The target is an AMP-binding enzyme C-terminal domain-containing protein from a Peptococcaceae bacterium.

Target sequence: MMQKKTPERALFNYRELEDYLLTYPSVADVAVLPDLAVGEEVIAYVVPVPGVFDPERLKAFFMKKLKSRNITGFIEYRDSLPRSNTGKLYIRRLLKAVVEEK

Starting minibinder sequence: LKRNKRILNSIERTFKKLLSLDPDSKEYKRDLKKLIRLREKYAVGKPPLLSDMVDDIKRAVKNGASAEEISYMAFNLLFEIKKNFAALVAAAQ

All structures and outcomes described here are computed, and none is an experimental measurement.

The first round introduces Leu19→Met and Tyr72→Trp into the binder, and the pair comes out behind in the prediction. In helix 1, Met19 retains leucine's contacts with target Arg92, Leu95 and Lys96 but loses Val99. In helix 4, the larger Trp72 trades target Leu11 for Tyr14, Leu33 and Pro34. Either change could be responsible, and the starting design stays.

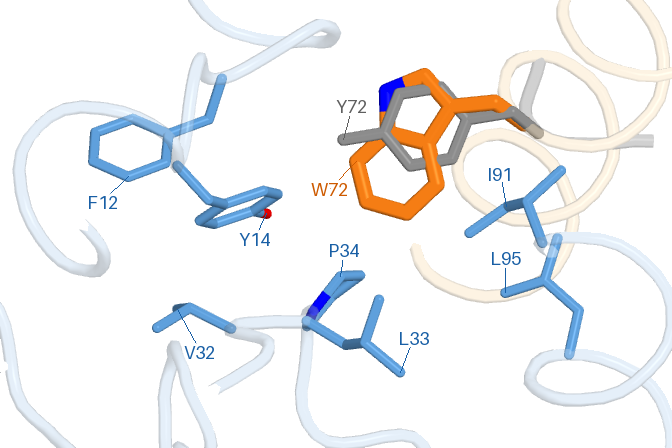
Tyr72→Trp near target Tyr14, Leu33, Pro34 and Ile91, with the old side chain gray, the new one orange and target residues blue. The close-ups each come from a single predicted structure, whose polar contacts are dashed; a bond that most other predictions lack is treated as absent in the text.

Asn76→Arg and Glu80→Pro, both in helix 4, rank far worse, and no reliable complex emerges. Asn76 only grazed target Tyr14 and Pro34, while Glu80 had no stable partner. Proline may disrupt the helix, or arginine may be too long for its space.

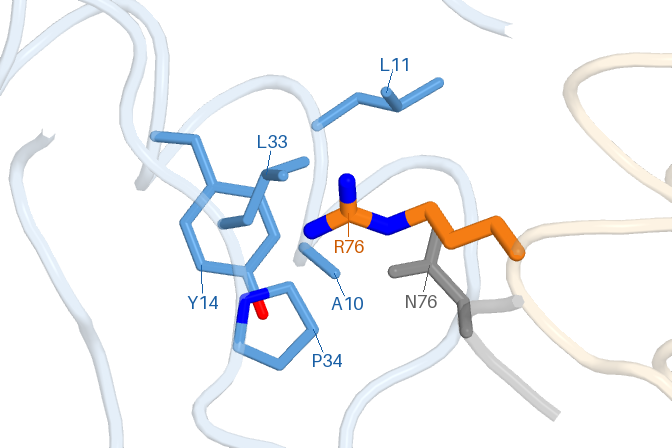
Asn76→Arg, overlaid on the earlier pose, near target Leu11, Tyr14 and Pro34.

With Leu18→Glu and Phe79→Leu, predicted binding is much weaker, and the binder's placement becomes uncertain. Leu18 hydrogen-bonded to target Arg92 through its backbone, while Phe79 lay against target Pro34 and Asp35. A charge in helix 1 or the loss of the ring in helix 4 could each be costly.

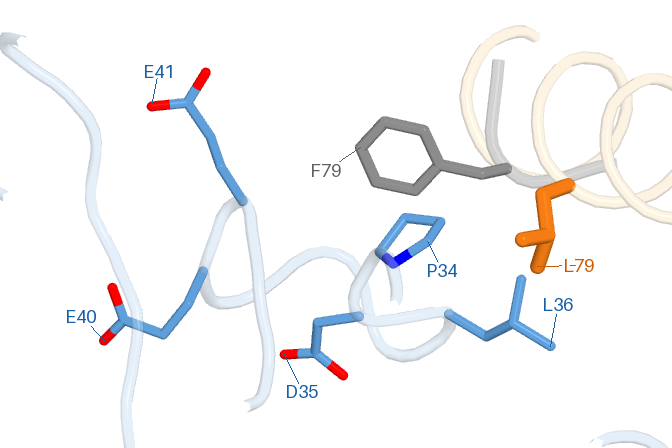
Phe79→Leu, overlaid on the earlier pose, beside target Pro34, Asp35 and Leu36.

The next round combines Met53→Trp with Lys82→Phe, and the modelled interface deteriorates sharply, leaving no dependable pose. Met53, in helix 3, only brushed target Pro7. Lys82, in helix 4, rested on target Leu36 near the like-charged Lys102. Any relief from that repulsion seems outweighed, perhaps by the bulk of the new rings.

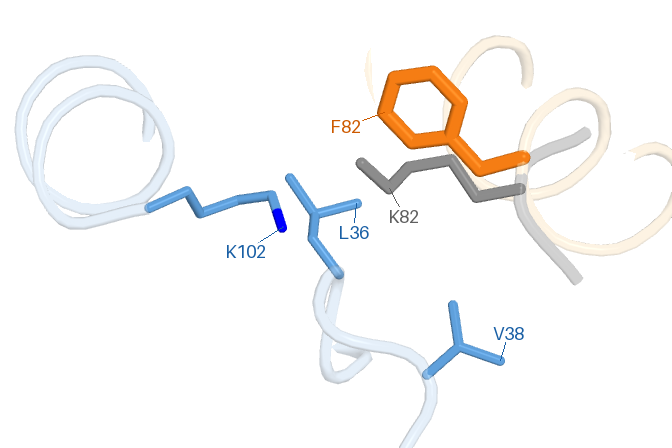
Lys82→Phe, overlaid on the earlier pose, near target Leu36, Val38 and Lys102.

Asn9→Asp with Phe79→Tyr ranks better and becomes the best design so far. Position 9, in helix 1, has no lasting target contact in either form. Tyr79 keeps target Pro34 and Asp35 and adds Leu36 and Val38, although binder Phe75 loses target Val98. A ring with a polar tip plausibly suits this partly acidic, partly hydrophobic loop, but its effect is not isolated.

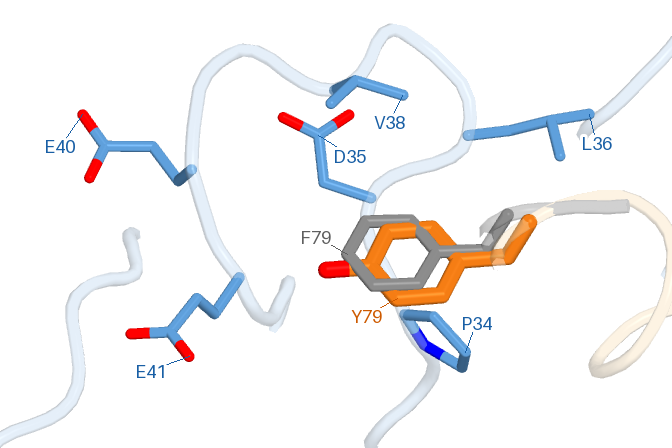
Phe79→Tyr beside target Pro34, Asp35, Leu36 and Val38.

Phe75→Leu, in helix 4, is expected to reduce affinity and is dropped. Leucine touches the same target residues, Leu33, Pro34, Leu36 and Leu95, but probably fills this hydrophobic patch less fully. Elsewhere, binder Ser20 loses its hydrogen bond to target Lys96, and binder Tyr79 exchanges target Asp35 and Val38 for Glu41.

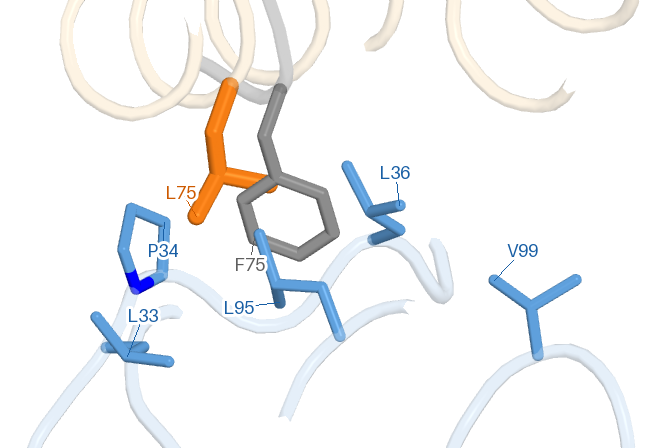
Phe75→Leu among target Leu33, Pro34, Leu36 and Leu95.

The modelled interface improves with Arg39→Met and Ala86→Phe, and both are carried forward. Position 39, in helix 2, makes no regular target contact before or after. Phe86 reaches target Val38, which alanine did not, extending the hydrophobic face of helix 4. This may explain the gain, though an indirect effect of Met39 cannot be excluded.

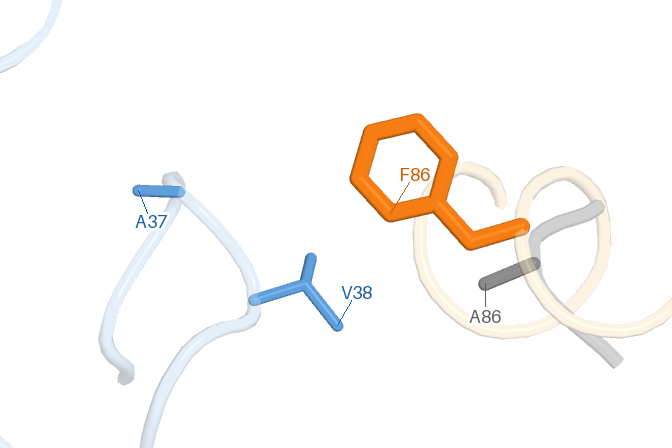
Ala86→Phe near target Ala37 and Val38.

Leu49→Met and Glu68→Tyr come out far behind in the prediction. In helix 3, position 49 moves from target Arg9 and Ala10 to Thr6. Glu68, at the start of helix 4, lay against target Tyr90, Ile91 and Arg92 and hydrogen-bonded to the backbone of the latter two. Tyrosine loses those bonds and touches only target Lys88 and Ile91, suggesting a poor fit where the target helix begins.

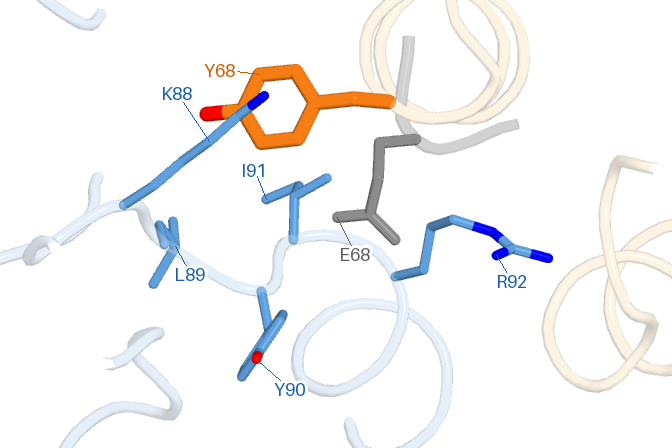
Glu68→Tyr near target Lys88, Tyr90, Ile91 and Arg92.

Predicted binding is stronger with Glu80→Ala alone, giving a new best design so far. Glutamate had no persistent contact, and alanine merely brushes target Leu11. However, binder Asp52 and Asp56 now meet target Arg9, and binder Met53 meets target Leu11. Removing a long, charged side chain apparently lets helix 3 settle against this target loop.

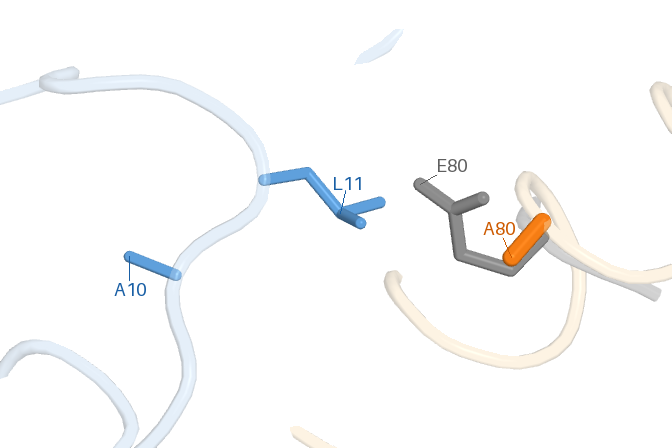
Glu80→Ala near target Ala10 and Leu11.

Tyr28→Gln together with Lys82→Val ranks far worse and yields no trustworthy pose. Tyr28, in helix 2, hardly touched target Arg92 but may support the binder's fold. Lys82 by now both rests on target Leu36 and hydrogen-bonds to its backbone, a bond that valine's side chain cannot make.

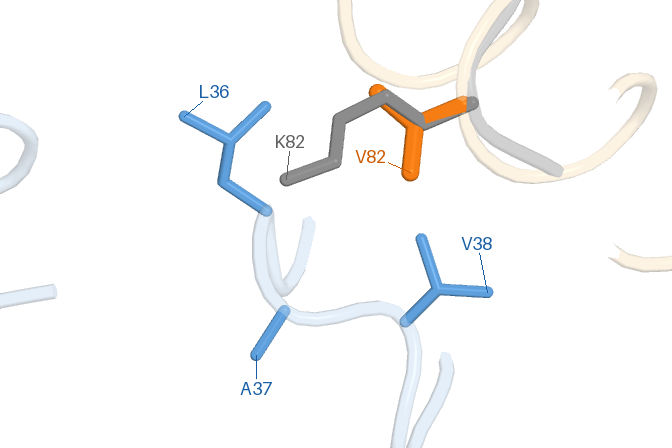
Lys82→Val, overlaid on the earlier pose, beside target Leu36, Ala37 and Val38.

The single mutation Ser71→Glu, in helix 4, is expected to reduce affinity greatly. Serine sat against target Arg92, and glutamate forms a salt bridge with it. Yet binder Leu19 and Ala67 both lose their packing against that arginine, and Leu19 also loses target Val99. The longer side chain seems to disturb a close fit worth more than the charge pair.

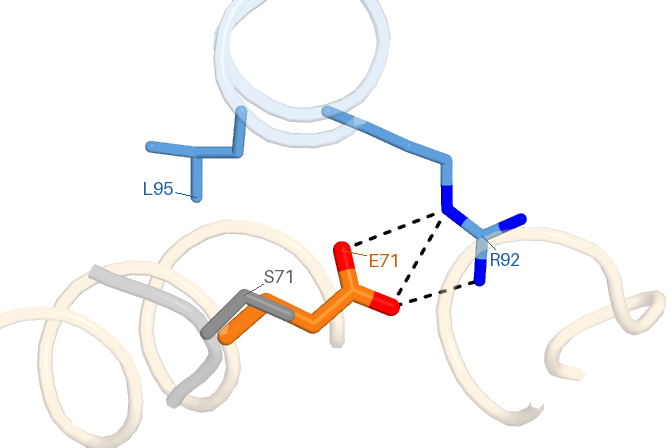
Ser71→Glu beside target Arg92 and Leu95.

Lys16→Arg and Phe86→Val leave the prediction essentially unchanged and are not adopted. Arg16, in helix 1, still lies on target Val99 and adds a hydrogen bond to its backbone. Val86 keeps target Val38, while binder Asp56 loses its packing on target Arg9. Both positions may tolerate related side chains, or the effects may cancel.

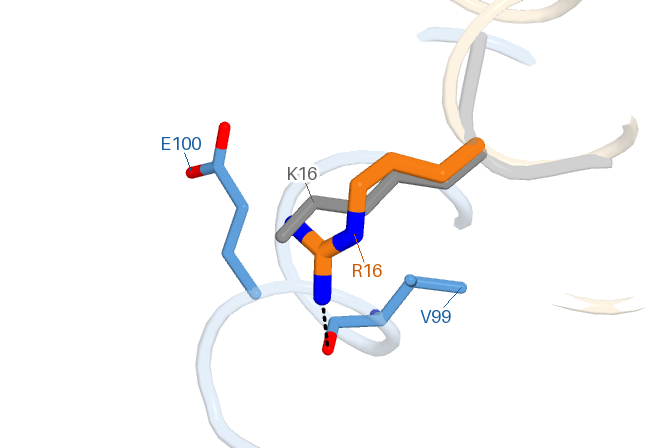
Lys16→Arg near target Val99 and Glu100.

Under Glu68→Lys and Lys82→Arg, the modelled interface deteriorates severely, with no credible placement of the binder. Lysine cannot accept the hydrogen bonds that Glu68 received from the backbone of target Ile91 and Arg92, and it would bring positive charge near that arginine. Arg82 conserves charge but may fit differently against target Leu36.

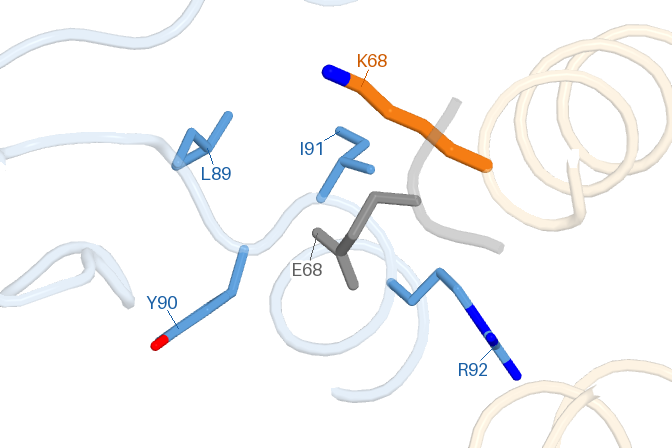
Glu68→Lys near target Tyr90, Ile91 and Arg92.

Arg59→Met with Lys82→Ser falls far behind in the prediction, and the pose is again unresolved. Methionine cannot preserve the salt bridge from Arg59, in helix 3, to target Glu8. Serine is probably too short to reproduce lysine's contacts with target Leu36. The two possible costs cannot be separated.

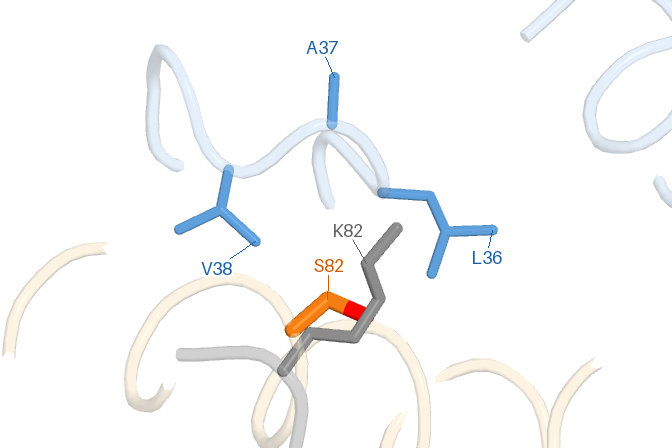
Lys82→Ser, overlaid on the earlier pose, beside target Leu36, Ala37 and Val38.

Leu19→Tyr makes predicted binding much weaker. Leucine nestled among target Arg92, Leu95, Lys96 and Val99, whereas tyrosine touches only Arg92 and Leu95 and loses the backbone hydrogen bond to Arg92. The binder shifts, forming some new contacts but separating its Phe15 from target Val99 and its Ser20 from target Lys96. The ring appears too large for this site.

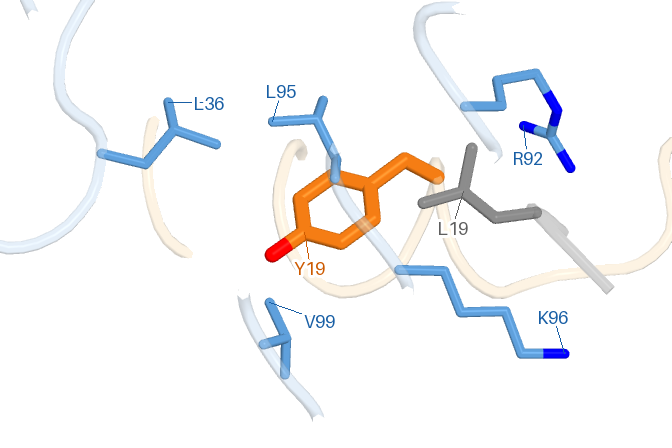
Leu19→Tyr among target Arg92, Leu95, Lys96 and Val99.

A round pairing Ser20→Asn with Glu68→Ile ranks far worse, and no convincing complex forms. Ser20, in helix 1, hydrogen-bonded to target Lys96, and asparagine may not match that geometry. Isoleucine offers no polar group to the backbone of target Ile91 and Arg92, which Glu68 engaged.

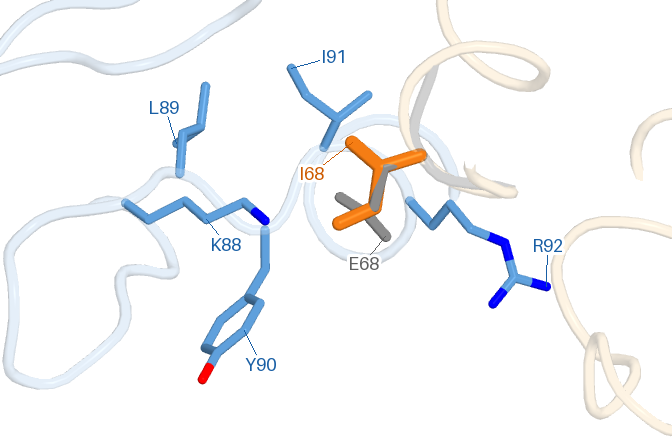
Glu68→Ile, overlaid on the earlier pose, near target Tyr90, Ile91 and Arg92.

Lys16→Glu and Leu78→Glu are expected to reduce affinity substantially. Glu16 keeps target Val99 but sits beside the like-charged Glu100. In helix 4, Glu78 gives up leucine's hydrophobic contact with target Leu36. Helix 3 also loses packing against target Arg9 and Leu11, so the disturbance appears to spread across the interface.

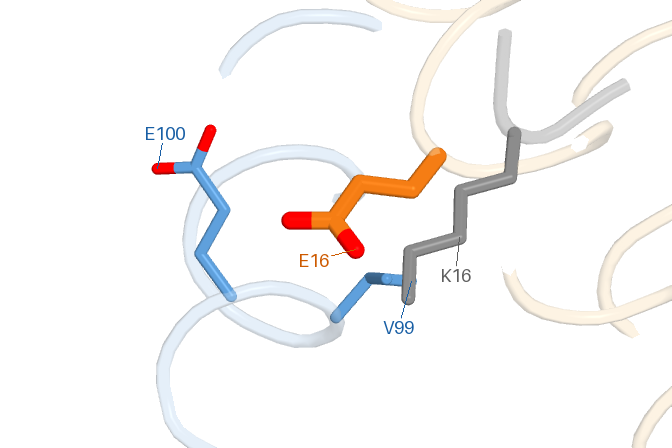
Lys16→Glu near target Val99 and Glu100.

With Phe75→Ser, the design comes out far behind in the prediction. The ring spanned target Leu33, Pro34, Leu36, Leu95 and Val98, while serine scarcely reaches Pro34. The pose moves, and binder Leu19 loses target Val99 as binder Leu49 and Asp52 lose target Arg9. Together with the milder setback from leucine, this suggests a need for hydrophobic bulk.

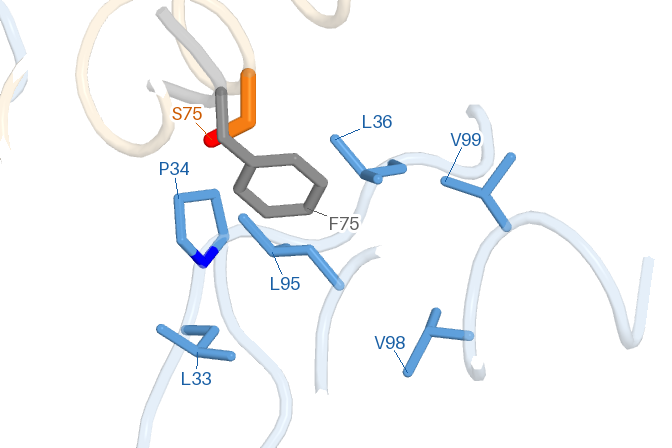
Phe75→Ser among target Leu33, Pro34, Leu36, Leu95 and Val98.

Glu68→Asp ranks about level with the best design so far and is not retained. The shorter acid still touches target Ile91 and Arg92 but loses Tyr90 and the backbone hydrogen bonds. Those bonds therefore seem dispensable, and negative charge near target Arg92 may matter more.

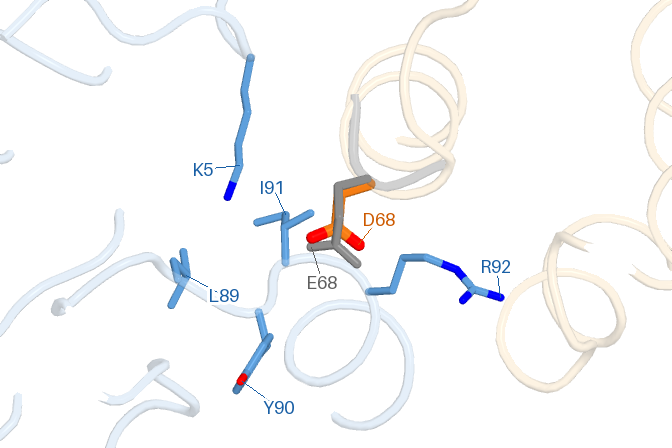
Glu68→Asp near target Tyr90, Ile91 and Arg92.

The best design overall carries Asn9→Asp, Arg39→Met, Phe79→Tyr, Glu80→Ala and Ala86→Phe. It ranks far better than the start, and its interface is predicted with confidence.

Final sequence: LKRNKRILDSIERTFKKLLSLDPDSKEYKRDLKKLIRLMEKYAVGKPPLLSDMVDDIKRAVKNGASAEEISYMAFNLLYAIKKNFFALVAAAQ

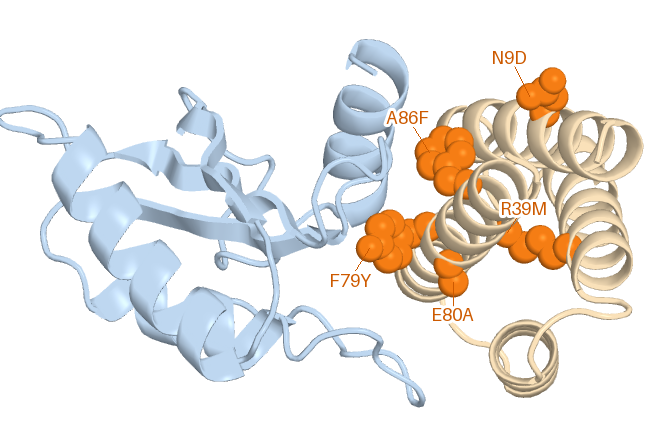
The final complex, with the target pale blue, the binder pale orange and side chains that differ from the start as orange spheres.

Against this target, the predictions favor a large hydrophobic ring at binder position 75, covering target Leu33, Pro34, Leu36 and Leu95. Around target Arg92, they favor a close fit from leucine at binder position 19, a small residue at 71 and probably an acid at 68. Along the target loop from Pro34 to Val38, the preferred binder has Leu78, Tyr79, Lys82 and a hydrophobic residue at 86, although these were only tested in paired mutations. Alanine at binder position 80 appears to help helix 3 reach target Arg9 and Leu11, and in the final model binder Asp56 and Arg59 form salt bridges with target Arg9 and Glu8, respectively.

The clearest changes to avoid are shrinking binder position 75, placing a bulky ring at 19 and putting glutamate at 71, even though it gains a salt bridge. With less certainty, the predictions also argue against proline within helix 4, replacing binder Lys82, a non-acidic residue at 68, and acids facing target Leu36 or Glu100.